Scientist: The target is a DUF4258 domain-containing protein from unclassified Euryarchaeota: MIIYKDLKKLKEDVTKLIQDSQYIIQWHHIKPLHPEIEKIDVISTLLYGKYAVDKHVEWRYLSWSKLTLRKKLVRVVFEVRKNNGKKIIVVTAFEEE

The starting binder is an antibody Fv, numbered sequentially along each chain: VH: EVQLLESGGGLVQPGGSLRLSCAASGLTFSNSDMTWVRQAPGKGLEWVSGIEGDGGNTYYADSVKGRFTISRDNSKNTLYLQMNSLRAEDTAVYYCAKGIINPNTMAYWGQGTLVTVSS VL: DIQMTQSPSSLSASVGDRVTITCRSSQGILFLLAWYQQKPEKAPQSLIYAINKLHSGVPSRFSGSGSGTDFTLTISNLQPEDFATYYCQQGLSTPGTFGGGTKVEIK

This is the structural model for those sequences.
């Protein structure tokens, strides 16, 4: 688990990792509960959304954006892990109503 | 350093077949969506086919559906394009490319391999 | 298929100029718009993805903007190595359709 003290640095790293396909979306967690979420919604949110640190888990981050397929607010919960290189791990994502 | 190296192009008669290969290095191939894009002499770019990294879902332009088959071997870091029933309009340089978000837009490009279909 | 209309088809410019190339999609493509540069006898190279995200190693004189259906590539302070053909591409749906290209030539 990588801990970021600067969210601007985190967003820079996330952008580069997306370019190089260094991410895993845990669809087995997302699709049963949130079948409307598509890969494009997740990636848009990571690229263009606002960022915050999770209140309880210092190595977990939140991002949210309305720049999504259904034009709904999508929230993405993710971590950056280092296993033979950095990777984004998208833990869950959902629309807010 | 990402490298994509195409091979298998050449001269073939109409109705013939070719198999293109693309050897990838410097990237996590199994996570990478991959794409074939072609360019006829003096013309623009045309998306041909794409394959997802994680499930092997495949996609084809209407002009090649039923004639071309995209595939991958993740153990060899290699992308393939089997081209059957070739036509003169398939004459082009074929580029292997790595997708960014999906197999539609490209992060890295190979150097291309020329396919000439001539009677 | 989503059609991409790119304009102009060619332009002439001098070193140091600011040039603007436009790309219009036949329907909304969200953020999935990319730009490529191609020099004669060479493979394309990725410049910009997701409207305005510069690919690694691309000089900051290149920029992208736009939304919905209307997109722009801007080259500020044009350099000799920037004389090339530029393509836009939509990435929302298969097939990932390219624009017709814009050739940037020395005036």
């Amino acid at each position: 688990m990588i801990i970021y003290k600067d969210l601007k640095k985190l967003k820079e790293d996330v952008t580069k990792l997306i370019q190089d396909s260094q991410y895993i979306i845990q669809w087995h967690h997302i699709k049963p509960l949130h079948p409307e979420i598509e890969k494009i919604d997740v990636i848009s949110t990571l690229l263009y959304g606002k960022y915050a640190v999770d209140k309880h888990v210092e190595w977990r981050y939140l991002s949210w954006s309305k720049l999504t397929l259904r034009k709904k607010l999508v929230r993405v919960v993710f971590e950056v892990r280092k296993n033979n290189g950095k990777k984004i791990i998208v833990v869950t994502a959902f629309e807010e109503e | 350093e990402v490298q994509l190296l195409e091979s298998g192009g050449g001269l073939v008669q109409p109705g013939g077949s070719l198999r293109l290969s693309c050897a990838a290095s410097g990237l996590t191939f199994s996570n990478s969506d991959m794409t074939w894009v072609r360019q006829a002499p003096g013309k623009g770019l045309e998306w041909v086919s794409g394959i997802e990294g994680d499930g092997g879902n495949t996609y084809y332009a209407d002009s090649v559906k039923g004639r071309f088959t995209i595939s991958r071997d993740n153990s060899k870091n290699t992308l393939y394009l089997q081209m059957n029933s070739l036509r003169a309009e398939d004459t082009a340089v074929y580029y292997c490319a790595k997708g960014i978000i999906n197999p539609n837009t490209m992060a890295y490009w190979g150097q291309g391999t020329l396919v000439t279909v001539s009677s | 298929d989503i059609q991409m209309t790119q304009s102009p088809s060619s332009l002439s410019a001098s070193v140091g100029d600011r040039v603007t190339i436009t790309c219009r999609s036949s329907q909304g493509i969200l953020f999935l718009l990319a730009w490529y540069q191609q020099k004669p006898e060479k493979a394309p190279q990725s410049l910009i993805y997701a409207i305005n995200k510069l690919h690694s190693g691309v000089p900051s004189r290149f920029s992208g903007s736009g939304s919905g259906t209307d997109f722009t590539l801007t080259i500020s302070n044009l350099q000799p190595e920037d004389f090339a053909t530029y393509y836009c591409q939509q990435g929302l749906s298969t097939p990932g359709t390219f624009g017709g290209g814009t050739k940037v030539e020395i005036k």

How does it sit on the target?

Colleague: The structures and binding effects here are all predicted, not measured. VH Lys98 and Tyr108 and VL Tyr49, His55 and Ser56 surround target Gln19, at the end of a helix. VL Phe31 and Leu32 and VH Ile101 lie against the target helix spanning Lys39 to Tyr48, whose Lys39 forms a salt bridge with VH Asp33. VL Leu30 rests on target Leu67, Thr68 and Leu69.

Scientist: For the first round, does binding get worse or better with VH N31G/A107T/Y108N?

Colleague: Far worse, the prediction says. VH Tyr108 hydrogen-bonds to target Gln19 and Asp20, while VH Asn31 and Ala107 only graze the target. The variant has no reliable pose. Asparagine may be too short to stand in for the tyrosine, though no replacement is isolated. The starting design remains the template, our best so far.

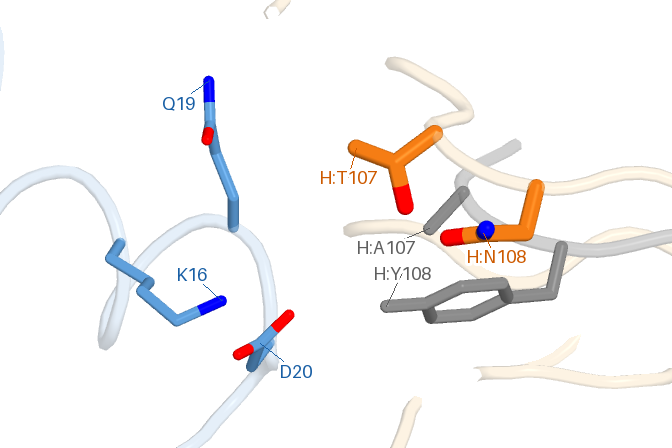
VH Y108N and A107T beside target Lys16, Gln19 and Asp20, with old side chains gray, new ones orange and target residues blue. Dashes in these pictures mark polar contacts in a single prediction; the text counts only contacts that most of the models share.

Scientist: Does VH I100T with VL I51F bind more tightly than the template?

Colleague: No, less tightly, as modelled. VH Ile100 brushes target Ile18, Gln19, Ser21 and Tyr23, and threonine misses Tyr23. VL Phe51 sits more firmly on target Tyr48 than isoleucine does, so added packing doesn't guarantee a gain.

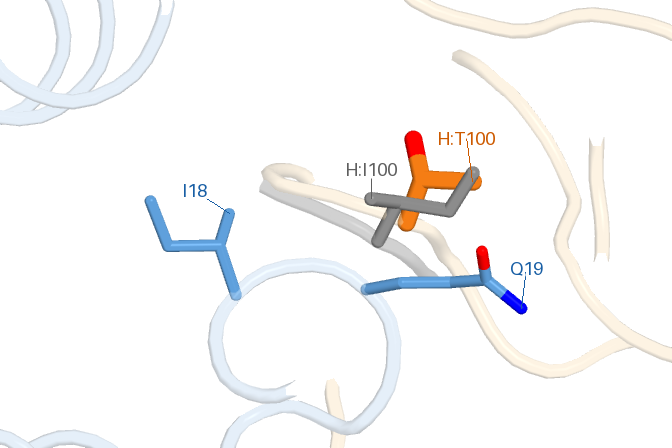
VH I100T with target Ile18 and Gln19.

Scientist: Is VL L30R/Y49T/L92R harmful or helpful to the complex?

Colleague: Neither; it's predicted to be roughly neutral. VL Arg30 leaves the target loop for Ile40 and a salt bridge with Asp41. VL Thr49 hydrogen-bonds to target Gln19 but gives up Thr15 and Leu47, and VL Arg92 stays peripheral. Elsewhere, VH Tyr108 loses target Gln19 and VL Leu32 loses target Ile40. Gains and losses may cancel.

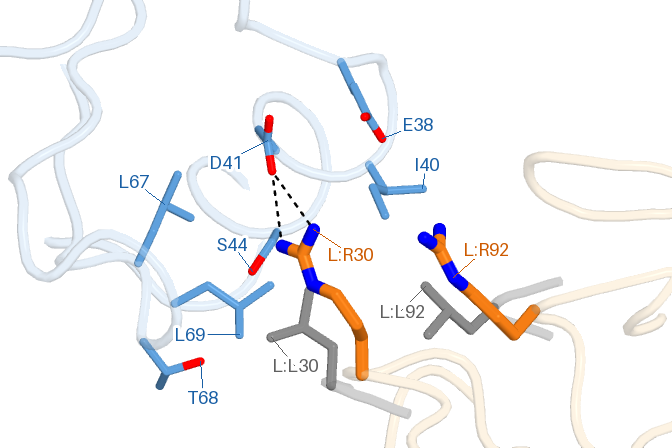
VL L30R and L92R near target Ile40, Asp41 and Leu67 to Leu69.

Scientist: Is binding better or worse with VL L32A/S56T/L92V?

Colleague: Worse, by the prediction. VL Ala32 loses leucine's packing on target Ile40, VL Thr56 loses the backbone hydrogen bond to target Gln19, and VL Val92 makes no lasting contact. The pose shifts, bringing new hydrogen bonds around target Ser21 but costing VH Ile101 its hold on target Lys39 and Ile43.

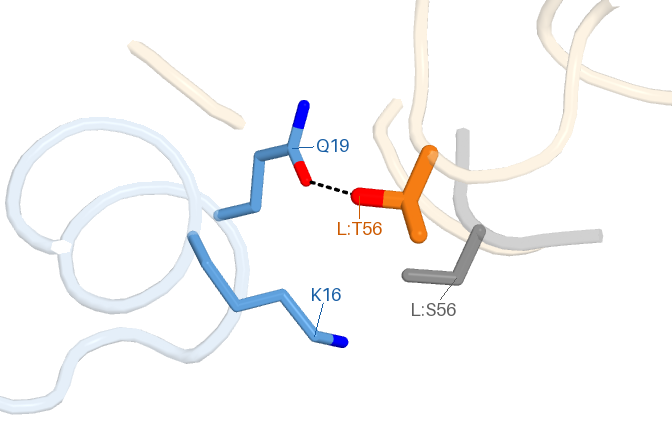
VL S56T with target Lys16 and Gln19.

Scientist: Does VL L30A/Y49A bind more tightly?

Colleague: No, it's expected to bind far less tightly. Alanines replace the leucine on the target loop and the framework tyrosine that reaches target Thr15, Gln19 and Leu47. No dependable pose emerges, plausibly because methyl groups cover too little of either patch.

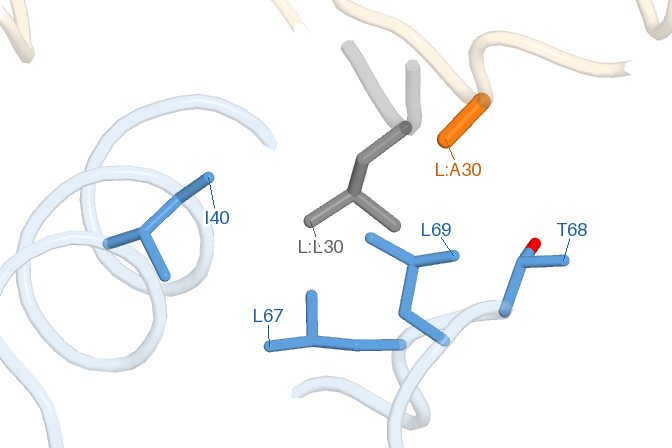
VL L30A with target Ile40, Leu67, Thr68 and Leu69.

Scientist: Is VH N31S/N104S harmful or helpful?

Colleague: Very harmful, as computed. VH Asn31 only skims target Ser21 and Lys87, and VH Asn104 has no stable contact, yet the variant can't be placed with confidence. The contacts don't explain this.

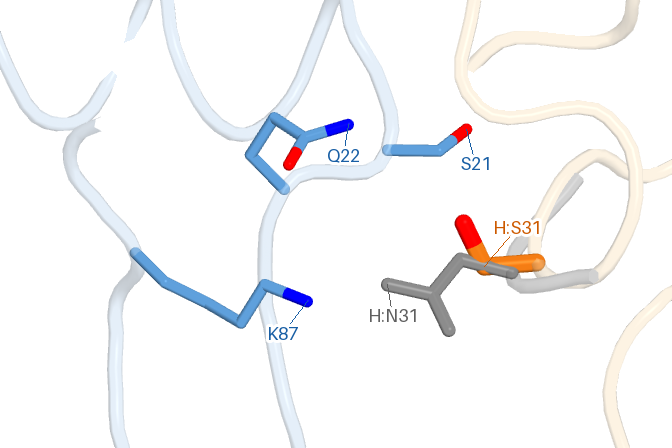
VH N31S with target Ser21, Gln22 and Lys87.

Scientist: Which way does binding go with VH N31S and VL F31V/K53I?

Colleague: It's predicted to get worse. VL Phe31 spans target Ile40, Ile43, Ser44 and Tyr48, whereas valine reaches only Tyr48. VL Ile53 keeps lysine's contact with target Leu47 but drops Tyr48, and VH Ser31 remains marginal. Losing the broad ring across that helix is a plausible cause.

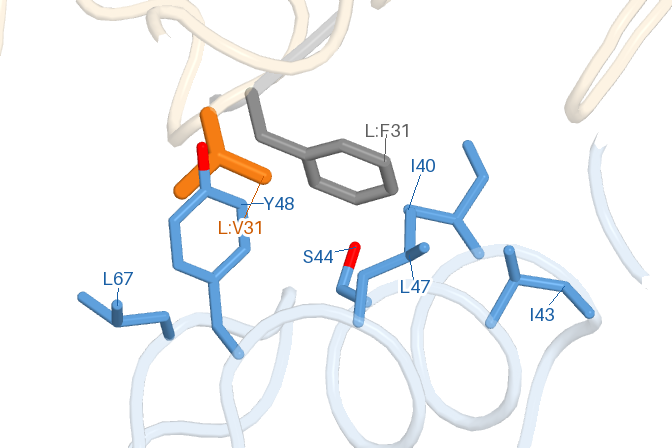
VL F31V with target Ile40, Ile43, Ser44, Leu47 and Tyr48.

Scientist: Does VH K98H with VL F31A/S56G bind more tightly than the template?

Colleague: No, far less tightly in the prediction, with no trustworthy pose. The template's VH Lys98 hydrogen-bonds to target Ser21 and the Gln19 backbone while lying against Asp20. Histidine is shorter and mostly uncharged, so it may not manage that. The VL Phe31 ring and Ser56 hydroxyl also go, so the blame can't be divided.

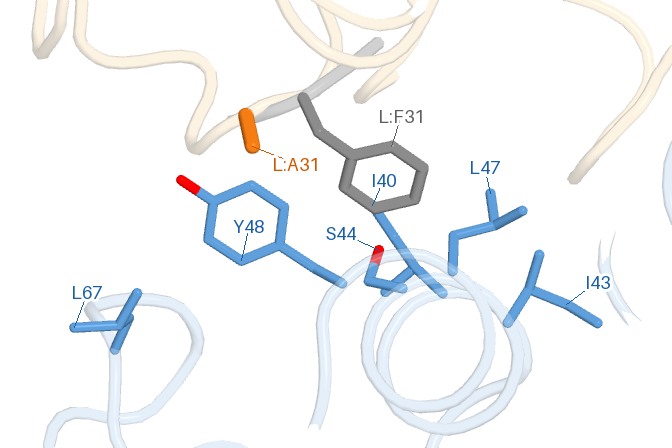
VL F31A with target Ile40, Ile43, Ser44, Leu47 and Tyr48.

Scientist: Does VH I100P with VL L32Y/Y49D help or harm the complex?

Colleague: It does great harm, as modelled, leaving the pose uncertain. Proline may bend the VH loop near target Gln19, tyrosine may crowd target Ile40 where leucine fits, and aspartate puts a charge near hydrophobic target Leu47. Any of these could be responsible.

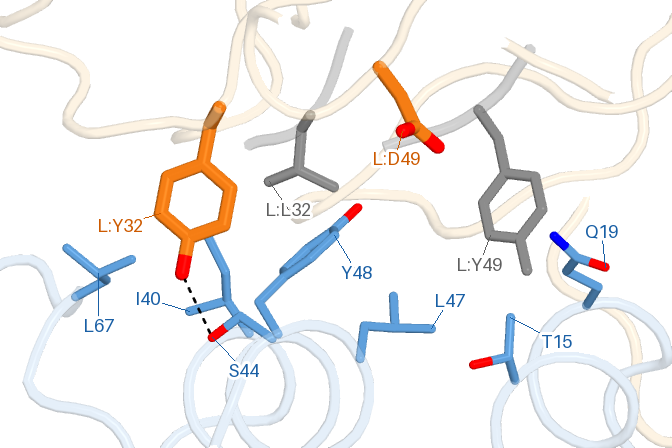
VL L32Y and Y49D with target Thr15, Gln19, Ile40 and Leu47.

Scientist: Does binding get worse or better with VH D33T/I101S?

Colleague: Far worse, by the prediction. Neutral threonine can't keep the salt bridge to target Lys39, and serine lacks isoleucine's hydrophobic bulk for target Ile43. That is inference from the old contacts, since the variant has no convincing pose.

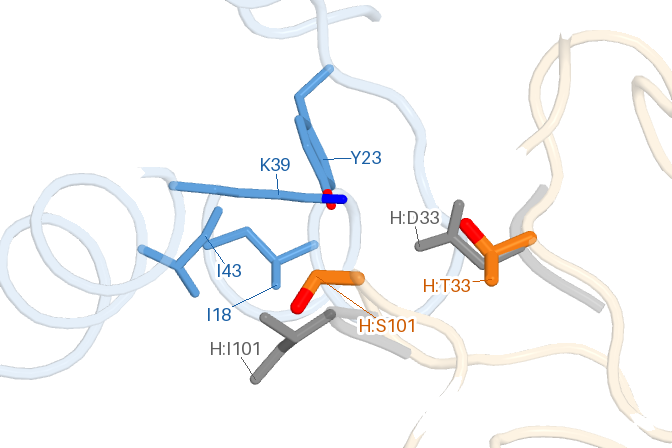
VH I101S and D33T laid onto the template's pose, with target Ile18, Tyr23, Lys39 and Ile43.

Scientist: Does VH N104Y with VL K53I/L92F bind more tightly?

Colleague: No, about as tightly, as computed. VH Tyr104 has no steady partner, like the asparagine, and VL Phe92 only brushes target Leu69. VL Ile53 trades packing on target Leu47 and Tyr48 for glancing contact with Thr15 and Leu47, suggesting the lysine is dispensable.

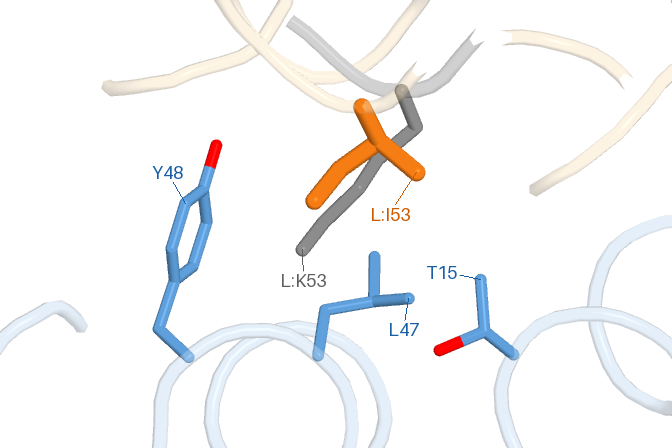
VL K53I with target Thr15, Leu47 and Tyr48.

Scientist: Is VH I101V with VL L30A/K53W harmful or helpful?

Colleague: Harmful, the prediction says. VH Val101 packs against target Ile40 and Ile43 but loses the backbone hydrogen bond to Lys39, and VL Ala30 hardly reaches the target loop. VL Trp53 covers target Lys11, Thr15 and Leu47, and hydrogen bonds appear around target Ser21, but other contacts with target Gln19, Asp20 and Ile40 lapse. The losses seem to weigh more.

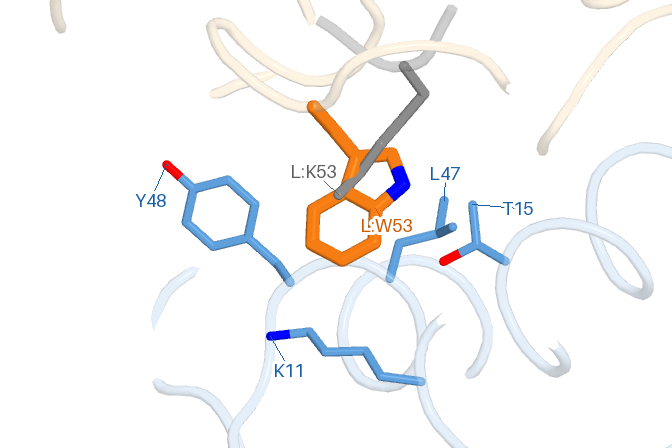
VL K53W with target Lys11, Thr15, Leu47 and Tyr48.

Scientist: Is binding better or worse with VH Y108N and VL I51V/K53A?

Colleague: It's expected to be far worse, and no clear pose forms. The replacements remove the tyrosine bonded to target Gln19 and Asp20 and shorten side chains near target Tyr48. Both rounds with VH Y108N fare badly, which points to that tyrosine without isolating it.

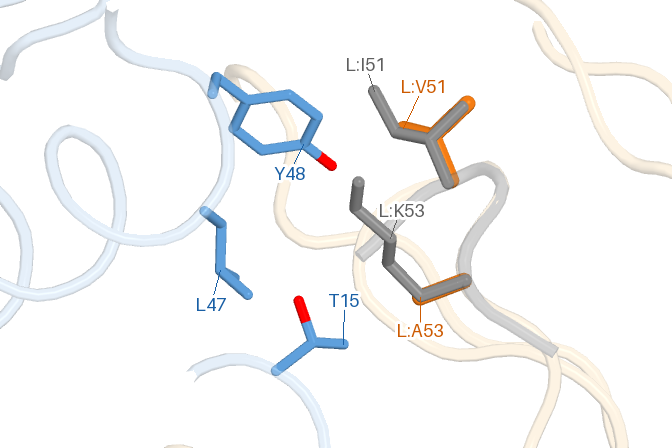
VL K53A and I51V laid onto the template's pose, with target Thr15, Leu47 and Tyr48.

Scientist: Does VH N31L with VL L30Y bind more tightly than the template?

Colleague: Yes, more tightly, as modelled, and it becomes the template. VH Leu31 grazes target Ser21 and Lys87, as asparagine does. VL Tyr30 only skims target Leu69, where leucine rests along the loop. These contacts don't account for the gain.

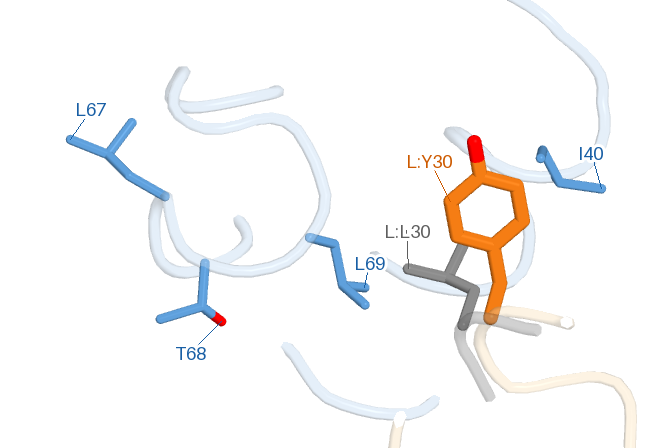
VL L30Y with target Ile40, Leu67, Thr68 and Leu69.

Scientist: On that template, is VH N104F with VL K53I/L92F harmful or helpful?

Colleague: Helpful, by the prediction, so all three carry forward. VL Ile53 gives up lysine's packing on target Thr15, Leu47 and Tyr48 and its hydrogen bond to the Leu47 backbone. VL Phe92 gains a light touch on target Leu69, and VH Phe104 has no lasting contact, so the reason is unclear. The similar, neutral round differs in both its template and its VH Tyr104.

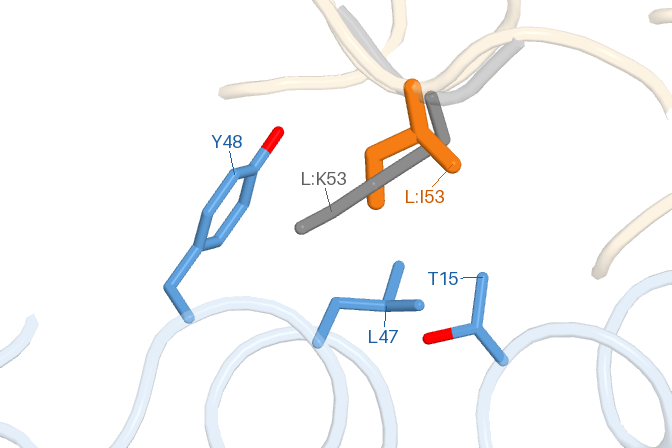
VL K53I with target Thr15, Leu47 and Tyr48.

Scientist: Does binding get worse or better with VH K98L and VL Y30V?

Colleague: Far worse, as computed, without a reliable pose. In the current template, VL Tyr30 lies on target Ile40 and Leu69 and hydrogen-bonds to Ser44. Valine lacks that reach and hydroxyl, and VH Leu98 can't supply lysine's hydrogen bonds to target Gln19 and Ser21. Either loss could matter.

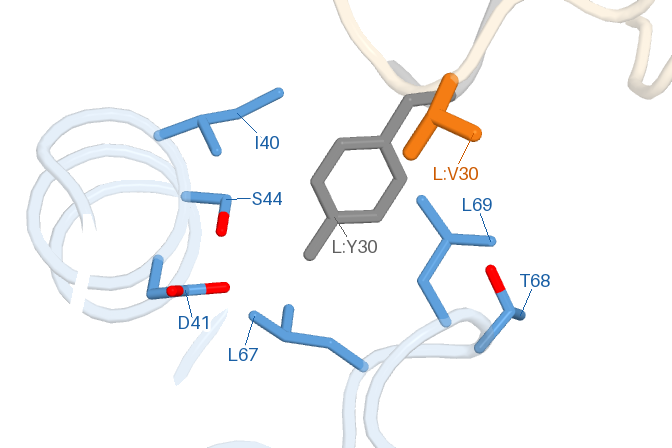
VL Y30V with target Ile40, Asp41, Ser44 and Leu67 to Leu69.

Scientist: Does VH D33Q/Y108K with VL Y49H bind more tightly?

Colleague: No, it's predicted to bind less tightly. VH Gln33 loses the salt bridge to target Lys39, and VH Lys108 keeps no hold on target Gln19 or Asp20. VL His49 hydrogen-bonds to target Gln19 but loses Thr15 and Leu47. Nearby, VL Leu54 gains a backbone bond to that glutamine while VL His55 and Ser56 lose contacts. Polarity alone seems insufficient without the matching charge and shape.

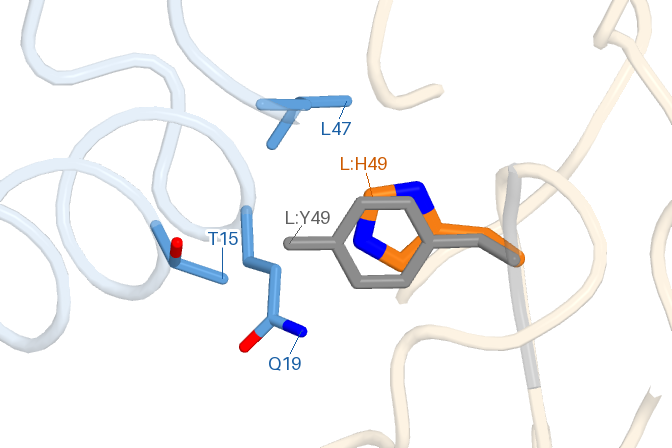
VL Y49H with target Thr15, Gln19 and Leu47.

Scientist: Is VH I100V/N102T with VL I29V harmful or helpful?

Colleague: Helpful, as modelled, and this becomes the template. VH Val100 rests on target Gln19 as isoleucine does, and the other positions make no steady contact before or after. VL Tyr49 loses target Leu47, and VL Ser56 loses target Lys16. The contacts don't explain the gain; a change in loop shape is one possibility.

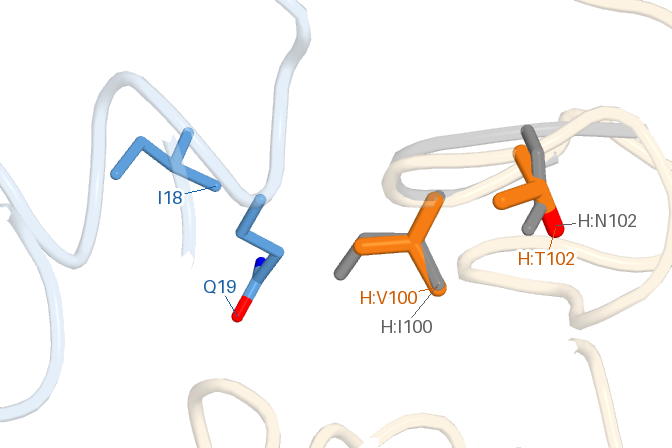
VH I100V and N102T with target Ile18 and Gln19.

Scientist: Which design is best overall?

Colleague: That one, carrying VH N31L/I100V/N102T/N104F and VL I29V/L30Y/K53I/L92F. It's predicted to bind far better than the start, with a confidently modelled interface: VH: EVQLLESGGGLVQPGGSLRLSCAASGLTFSLSDMTWVRQAPGKGLEWVSGIEGDGGNTYYADSVKGRFTISRDNSKNTLYLQMNSLRAEDTAVYYCAKGVITPFTMAYWGQGTLVTVSS VL: DIQMTQSPSSLSASVGDRVTITCRSSQGVYFLLAWYQQKPEKAPQSLIYAINILHSGVPSRFSGSGSGTDFTLTISNLQPEDFATYYCQQGFSTPGTFGGGTKVEIK

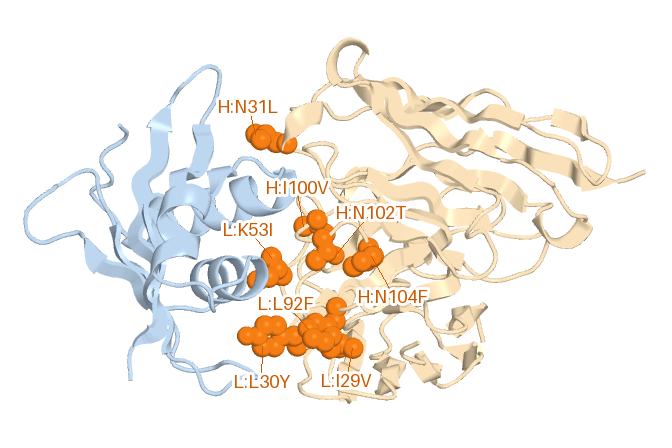
The whole final complex, with the target pale blue, the binder pale orange and side chains that differ from the start as orange spheres.

Scientist: So what does this target want from a binder?

Colleague: The predictions favor a hydrogen-bond network around target Gln19, Asp20 and Ser21, supplied by VH Lys98 and Tyr108 and VL Ser56, with VL Tyr49 and His55 packed alongside. They also favor an acid at VH 33 for target Lys39, and hydrophobic cover from target Ile40 to Tyr48, through a ring at VL 31, VL Leu32 and VH Ile101.

At the edges, they favor a combination in which VH Leu31 meets target Lys87, VL Phe92 meets target Ile40, and VL Tyr30 covers target Ile40, Thr68 and Leu69 while hydrogen-bonding to Asp41. These replacements arrive in groups, so none earns the credit alone.

The predictions argue against shrinking VL 30, 31 or 32 to small side chains, removing the charge at VH 33, or replacing VH Lys98 or Tyr108. Extra contacts at the rim aren't expected to make up for loosening the hold on target Gln19 and the Lys39 to Tyr48 helix.